The target is large ribosomal subunit protein mL49: MHNIPVYKDITHGNRQMTVIRKVEGNIWALQKDVEEFLSPQLGRTPITQVNEVTGTLRIKGDFDEQLKAWLLEKGF

The starting antibody Fv, numbered sequentially along each chain: VH: QVQLLESGAELARPGASVKLSCKASGYNFRLSYMQWVRQRPGQGLEWIGAIFIALRTIRYSQKFKGKATLTADTSSSTASMQLSSLASEDSAVYYCARFFGYIDYWGQGTSVTVSS VL: DIQMTQSPSSLSASLGGKVTITCKANQDIDGNVAWYQHKPGKGPRLLIYYASNLESGISSRFSGSGSGRDYSFSISNLEPEDAATYYCLQYFGKSLTFGGGTKLEIK

Modelled complex:
Amino acid sequence: MHNIPVYKDITHGNRQMTVIRKVEGNIWALQKDVEEFLSPQLGRTPITQVNEVTGTLRIKGDFDEQLKAWLLEKGF
Amino acid sequence: QVQLLESGAELARPGASVKLSCKASGYNFRLSYMQWVRQRPGQGLEWIGAIFIALRTIRYSQKFKGKATLTADTSSSTASMQLSSLASEDSAVYYCARFFGYIDYWGQGTSVTVSS
Amino acid sequence: DIQMTQSPSSLSASLGGKVTITCKANQDIDGNVAWYQHKPGKGPRLLIYYASNLESGISSRFSGSGSGRDYSFSISNLEPEDAATYYCLQYFGKSLTFGGGTKLEIK
């Protein structure tokens, strides 16, 4: 069973985050690709945070389904 | 260019079912939601539900659970909504709408008339 | 479920004037609001998304603002074609919610 590591996370103040975990390889390249994919939906570059130590990319907003599907189409 | 072409007007009797279709073109059908919305005469817009095509994730408004059934066929780029157990209050214009971050494109609407 | 209270339900205004329509959510929706114009016999048209972003091809006479629970939409320099019904939509949650609508008449 393929388990795409994209999760929704809710922070204080009811702000939504989408989290991609267990990123192997160039996480900064993934950040740029995610920014290109989501920017048309937002009308601006999404707010993101990279944690290289944990291999985690966080994105402000509720994009878990879109990013899961997008990652599947890219072969992740 | 994005287009959503909805099926033609429907006339149905109470208790029947109808299936409305929405053919999409000009974008990646799989990587978006298709939303369904209705407007009864003299009333505002009501959200019915959504399907995310690639994952087959379906959500319904509480009001429409058991009334509406959403499906999609990726080979024909067509989303469909079946309305069951039709009653006069189901007479309305039904819209499909693409959601990609927000609803940005709408179909032209399909009229459903339920009469005896 | 997230509820959207849209005000007013109707209004009438003069050509060249300005109107403002509001939507209030029953919880913080973090700017996930869009505004639509709907005329009889047509599908709705997107004007504003993410509370304040103007959709491509839409006149800058339309504007939106707000944050948290409180959102506003304005039309300046009113033209006859602005007569329509306007709706806010929240898309923060998994369920979408339209406001009740505002019918705008131009005198």
């Amino acid at each position: 069973m393929h388990n795409i590591p994209v999760y929704k996370d809710i922070t204080h103040g009811n702000r939504q985050m989408t989290v991609i975990r267990k990123v192997e390889g160039n996480i900064w390249a993934l950040q740029k690709d995610v920014e290109e994919f989501l920017s048309p939906q937002l009308g601006r570059t999404p707010i993101t945070q990279v944690n290289e130590v944990t291999g985690t990319l966080r994105i402000k907003g509720d994009f878990d389904e879109q990013l899961k599907a997008w990652l599947l189409e890219k072969g992740f | 260019q994005v287009q959503l072409l909805e099926s033609g007007a429907e006339l149905a009797r109470p208790g029947a079912s109808v299936k409305l279709s929405c053919k999409a073109s000009g974008y990646n059908f799989r990587l978006s939601y298709m939303q369904w919305v209705r407007q009864r005469p003299g009333q505002g817009l009501e959200w019915i539900g959504a399907i995310f095509i690639a994952l087959r994730t379906i959500r319904y408004s509480q009001k429409f659970k058991g009334k509406a059934t959403l499906t999609a066929d990726t080979s024909s780029s067509t989303a469909s909504m079946q309305l069951s157990s039709l009653a006069s209050e189901d007479s309305a214009v039904y819209y499909c709408a693409r959601f990609f971050g927000y609803i940005d494109y709408w179909g032209q609407g399909t009229s459903v008339t339920v009469s005896s | 479920d997230i509820q959207m209270t849209q005000s007013p339900s109707s209004l009438s205004a003069s050509l060249g004037g300005k109107v403002t329509i509001t939507c209030k959510a029953n919880q913080d929706i973090d700017g996930n609001v869009a505004w639509y114009q709907h005329k009889p016999g047509k599908g709705p048209r997107l004007l504003i998304y993410y509370a304040s972003n103007l959709e491509s091809g839409i006149s800058s006479r339309f504007s939106g603002s707000g944050s948290g629970r409180d959102y506003s939409f304005s039309i300046s320099n009113l033209e006859p074609e602005d007569a329509a019904t306007y709706y806010c939509l929240q898309y923060f949650g998994k369920s979408l919610t339209f406001g009740g609508g505002t019918k705008l008449e131009i005198k």

Every structure and binding effect here is a computed judgment of a modelled interface, not a measurement.

## Candidate 1

What does VH L31→S do in CDR-H1?

Result: Computed binding goes down. Leucine nestles against the target's helical F37, A69, W70 and E73, whereas serine leaves the complex without a reliable pose. This largely nonpolar patch probably needs a bigger, greasier partner.

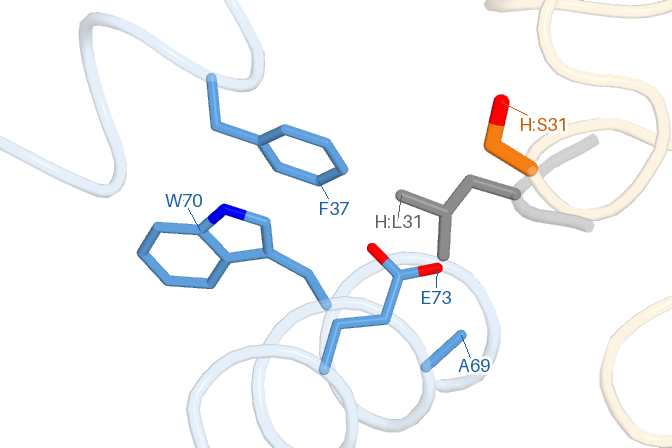
VH L31→S beside F37, A69, W70 and E73, with the old side chain gray, the new one orange and target residues blue. Throughout, dashed lines are the polar contacts of just the one model drawn; some don't hold up in repeat predictions, and the text doesn't count them.

## Candidate 2

How does VH Y33→L fare in the same loop?

Result: The calculation disfavors it. Tyrosine rests against target E65 and hydrogen-bonds to it. Leucine has no hydroxyl to offer the carboxylate, which may explain why its placement is uncertain.

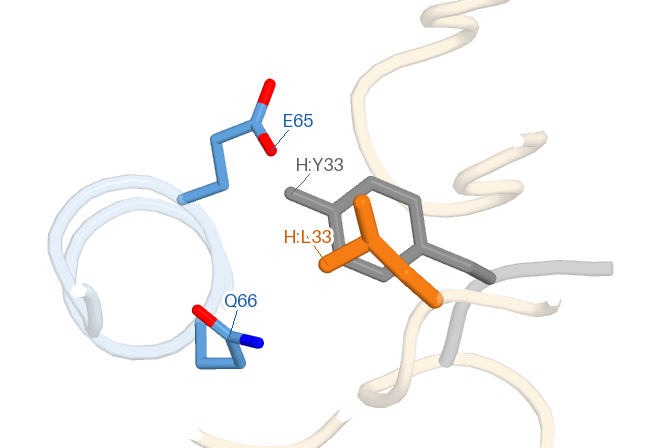
VH Y33→L with target E65 and Q66.

## Candidate 3

What about VH N28→Y, also in CDR-H1?

Result: It is expected to hurt. Asparagine only grazes target E73, yet tyrosine yields no trustworthy pose. So faint an original contact does not explain the loss.

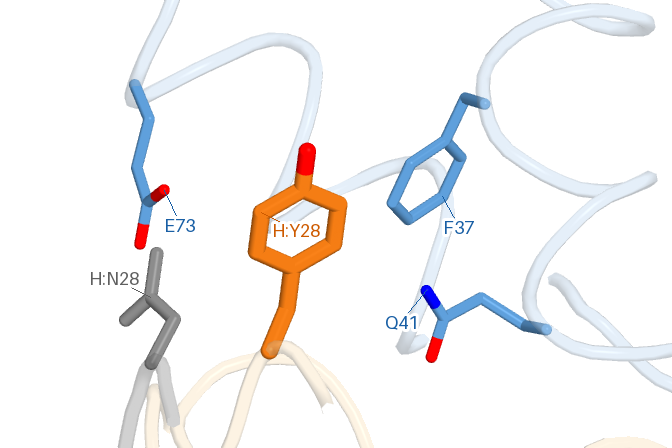
VH N28→Y with target F37, Q41 and E73.

## Candidate 4

What happens with VH F52→R in CDR-H2?

Result: Computed binding falls sharply. Phenylalanine lies against the target helix at E65, Q66 and A69; with arginine, the model cannot settle on an arrangement. Despite the nearby acid, a flat nonpolar ring apparently suits this spot better than a flexible positive charge.

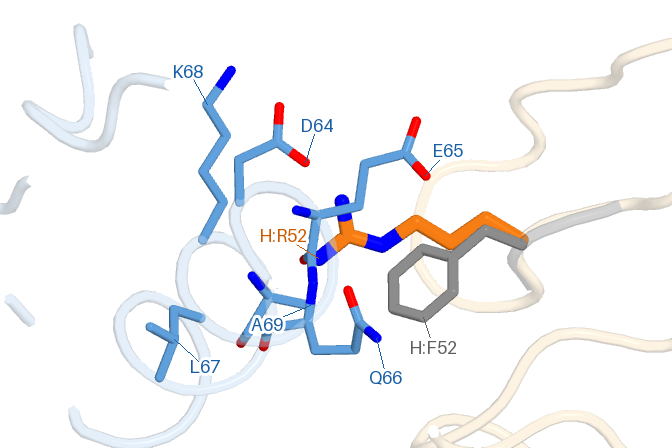
VH F52→R laid onto the earlier design's pose, with target D64 through A69.

## Candidate 5

What follows from VL F92→W in CDR-L3?

Result: This is expected to enhance affinity, and becomes the running best. Phenylalanine touches target strand residues N14 and Q16. Tryptophan keeps both, reaches I10 and hydrogen-bonds to N14's backbone, while its own backbone bonds to Q16. A larger ring with an NH donor plausibly suits this partly polar surface. Elsewhere, VH Y102 trades contact with target Q41 for a hydrogen bond to target L42's backbone.

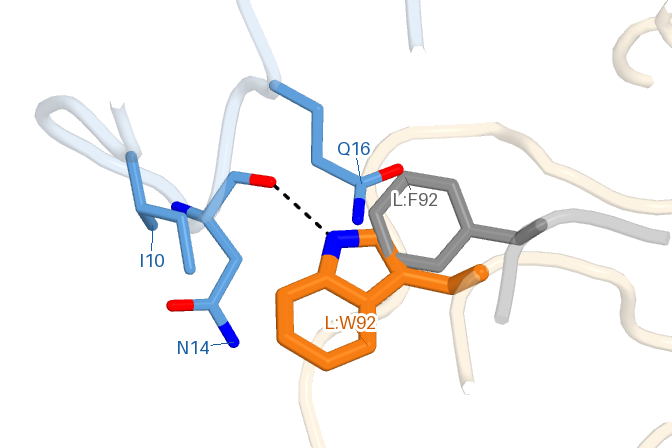
VL F92→W with target I10, N14 and Q16.

## Candidate 6

With VL W92 carried forward, how does VH L55→M fare in CDR-H2?

Result: It is predicted to be very damaging. Leucine sits against target E65 and A69, but methionine gives no dependable pose. Both are hydrophobic, so leucine's compact, branched shape may be what counts.

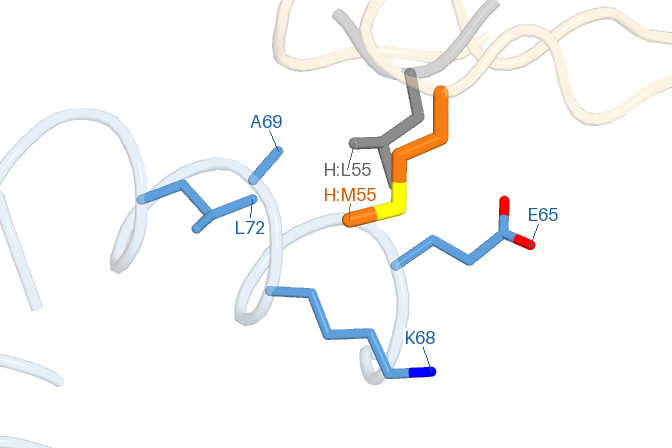
VH L55→M with target E65, K68, A69 and L72.

## Candidate 7

And VH L55→N?

Result: The calculation strongly disfavors it, and the binding geometry is unresolved. Asparagine is close to leucine in size, but its polar amide is presumably a poor partner for target A69's methyl group.

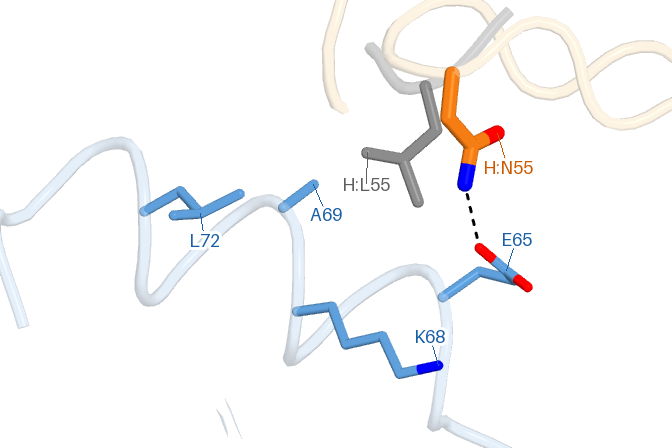
VH L55→N with target E65, K68, A69 and L72.

## Candidate 8

What does VH L55→Y do?

Result: Computed binding drops steeply, with no credible placement. The bulky ring may be hard to accommodate where leucine meets target E65 and A69.

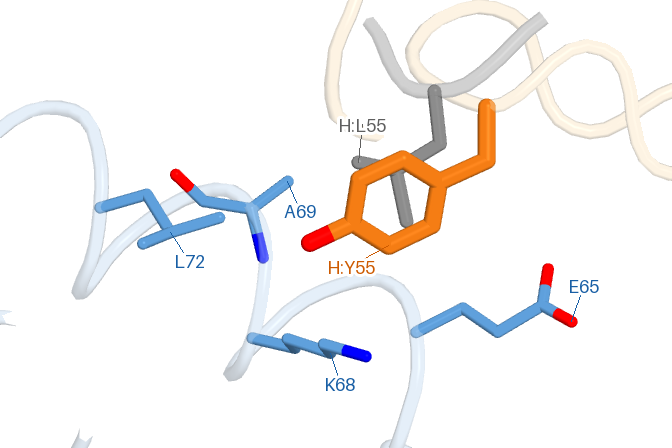
VH L55→Y with target E65, K68, A69 and L72.

## Candidate 9

Back in CDR-L3, what comes of VL W92→L?

Result: The swap is expected to reduce affinity. Leucine retains only target Q16, giving up I10, N14 and tryptophan's hydrogen bonds. VL D28 also leaves target N14, and VH Y102 loses its bond to target L42. Hydrophobicity alone seems insufficient without the indole's reach and donor.

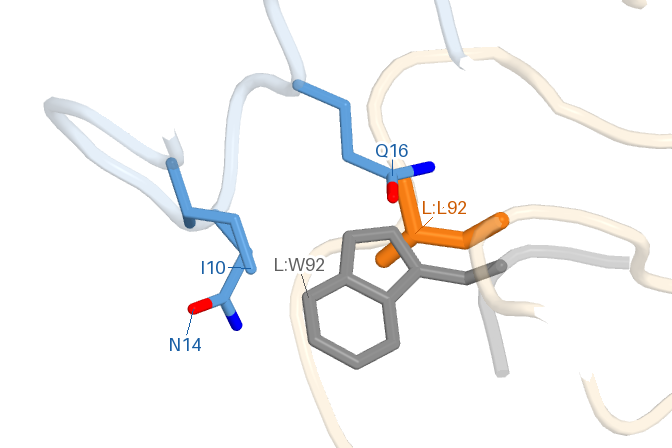
VL W92→L with target I10, N14 and Q16.

## Candidate 10

How does VH L31→D compare with the running best?

Result: It is expected to hurt badly, and no convincing pose emerges. Aspartate would replace leucine's nonpolar contact with target F37, A69 and W70 with a negative charge beside E73. Burying that charge near another acid is probably costly.

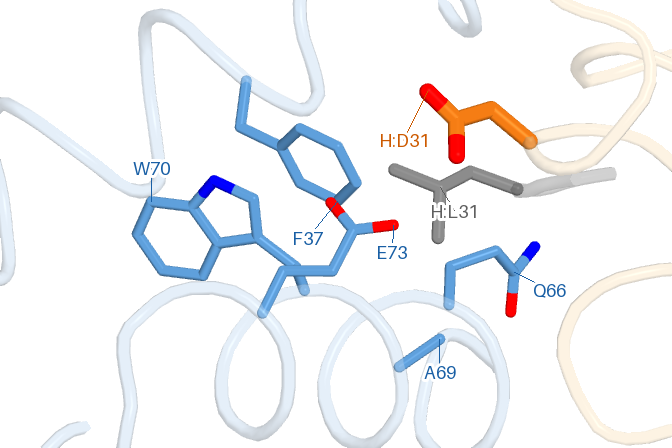
VH L31→D with target F37, Q66, A69, W70 and E73.

## Candidate 11

What is the effect of VH F100→S in CDR-H3?

Result: It is predicted to be tolerated, with no real gain, and is not kept. Phenylalanine covers target F37, L38, Q41 and Q66; serine merely brushes Q41. VH R98 and VH Y102 lose hydrogen bonds, but VL D30 gains a salt bridge to target K60 and VL Y49 meets target G43. Such rearrangements may offset the missing ring.

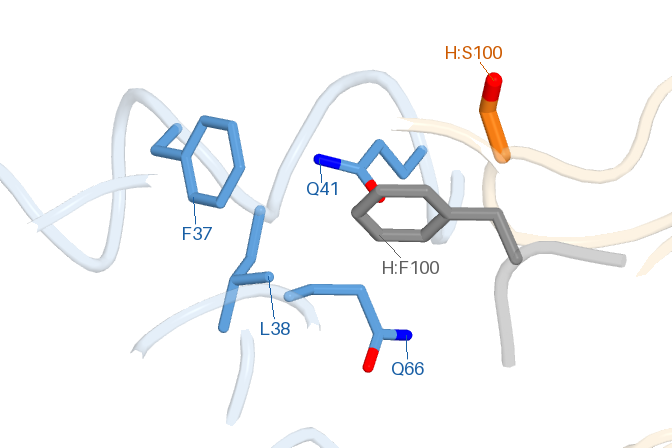
VH F100→S with target F37, L38, Q41 and Q66.

## Candidate 12

Where does VH R59→K in CDR-H2 lead?

Result: Computed binding declines. Arginine forms a salt bridge with target E65, while lysine holds no lasting contact. The charge is unchanged, so arginine's reach and broad guanidinium group probably matter.

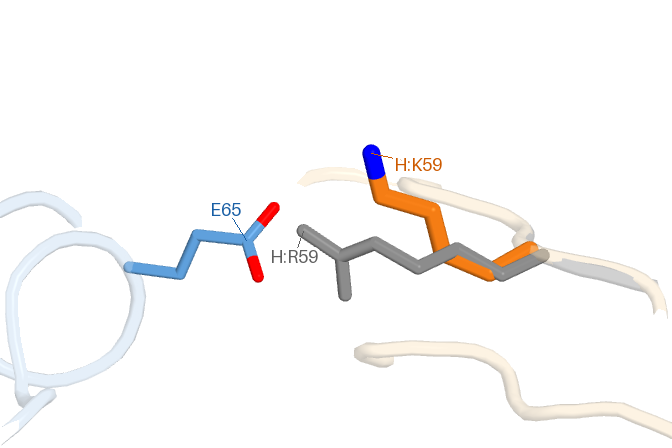
VH R59→K with target E65.

## Candidate 13

What about VL Q27→S in CDR-L1?

Result: The calculation favors it, making it the running best. Glutamine skims target N14, and serine makes no persistent contact. The backbone hydrogen bond to target Q16 passes from VL W92 to VL G93, and VL K94 meets target E65. Any benefit appears indirect.

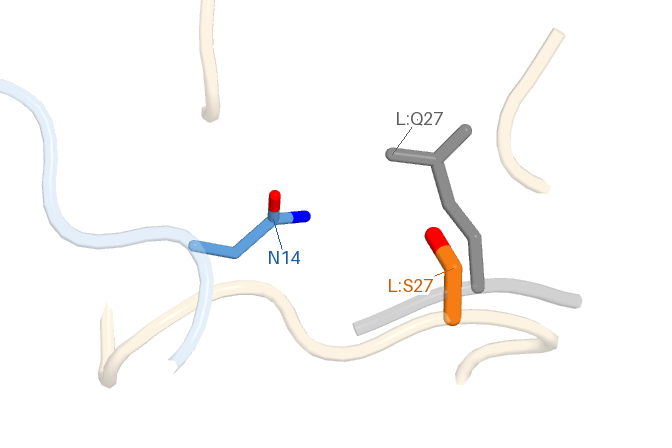
VL Q27→S with target N14.

## Candidate 14

With VL S27 retained, what does VH G101→S do in CDR-H3?

Result: It is predicted to be highly advantageous, and joins the running best. Glycine lightly touches target L42, F63 and Q66; serine only brushes L42 and F63. Its neighbor VH F100, however, gains contact with target F63 and a backbone hydrogen bond to Q66. VL Y50 trades its bond to target K60 for contact with R44, and VL K94 leaves target E65. Serine, less flexible than glycine, may steady the loop in a useful shape.

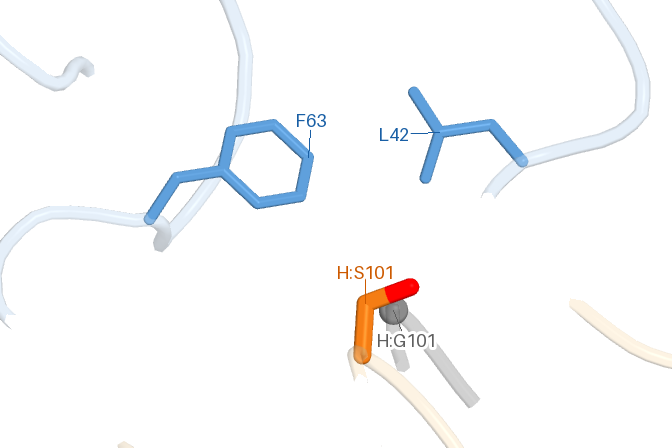
VH G101→S with target L42 and F63.

## Candidate 15

How does VH L55→Y fare on this updated background?

Result: Computed binding goes down, so leucine stays. This time tyrosine has a defined position, against target K68, A69 and L72, with a hydrogen bond to A69's backbone. But it gives up leucine's contact with target E65, and VH T57 loses its bond to that glutamate. The new contacts apparently fail to repay those losses.

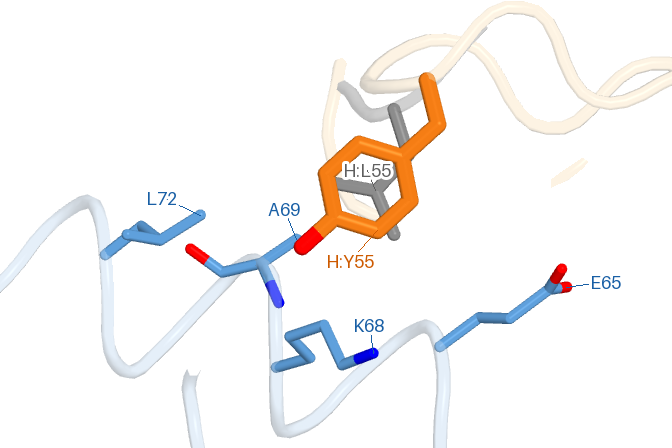
VH L55→Y with target E65, K68, A69 and L72.

## Candidate 16

What happens on reverting with VL S27→Q?

Result: Computed binding is essentially unchanged, and serine stays. Glutamine again skims target N14, while VL K94 loses a hydrogen bond to target Q66. Serine's earlier advantage thus looks uncertain or dependent on background.

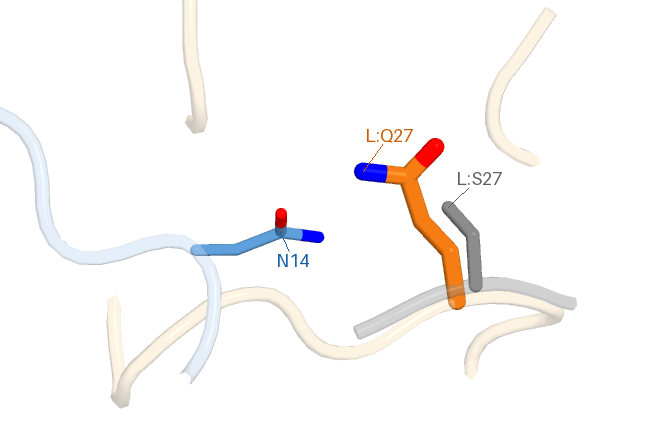
VL S27→Q with target N14.

## What the predictions favor

The overall best is candidate 14, combining VL F92→W + VL Q27→S + VH G101→S, with a confidently modelled interface and far better computed binding than the start: VH: QVQLLESGAELARPGASVKLSCKASGYNFRLSYMQWVRQRPGQGLEWIGAIFIALRTIRYSQKFKGKATLTADTSSSTASMQLSSLASEDSAVYYCARFFSYIDYWGQGTSVTVSS VL: DIQMTQSPSSLSASLGGKVTITCKANSDIDGNVAWYQHKPGKGPRLLIYYASNLESGISSRFSGSGSGRDYSFSISNLEPEDAATYYCLQYWGKSLTFGGGTKLEIK

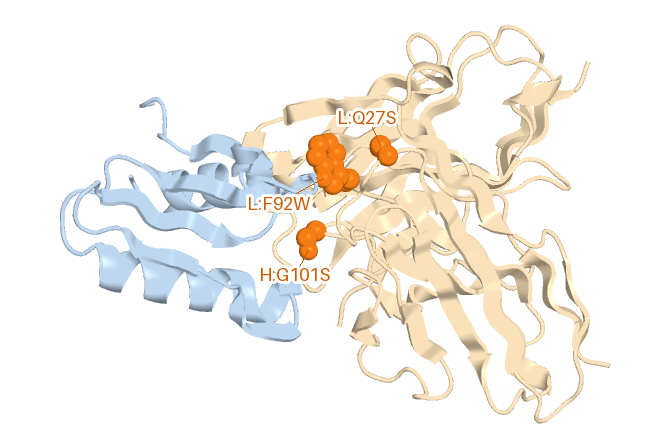
The final complex, with the target pale blue, the binder pale orange and side chains that differ from the start as orange spheres.

Against the target's helices, the predictions favor nonpolar side chains of the right shape: leucine at VH 31 and VH 55, and phenylalanine at VH 52. Target E65 appears to want precisely placed polar partners, supplied by VH Y33, T57 and R59. In the final model, VH R30 also pairs with target E73, and VL K94 with target D62 and D64, though neither was varied.

The target's strand surface favors tryptophan at VL 92, offering both breadth and a hydrogen-bond donor. In CDR-H3, serine is strongly preferred to glycine at VH 101, probably through loop shape. VH F100 makes broad contact, though it was replaceable before that swap, and VL 27 accepts serine or glutamine in the final design.

The calculations argue against small polar or acidic residues at VH 31, tyrosine at VH 28, leucine at VH 33 or VL 92, and arginine at VH 52. They also disfavor methionine, asparagine or tyrosine at VH 55 and lysine at VH 59, where matching hydrophobicity or charge is not enough.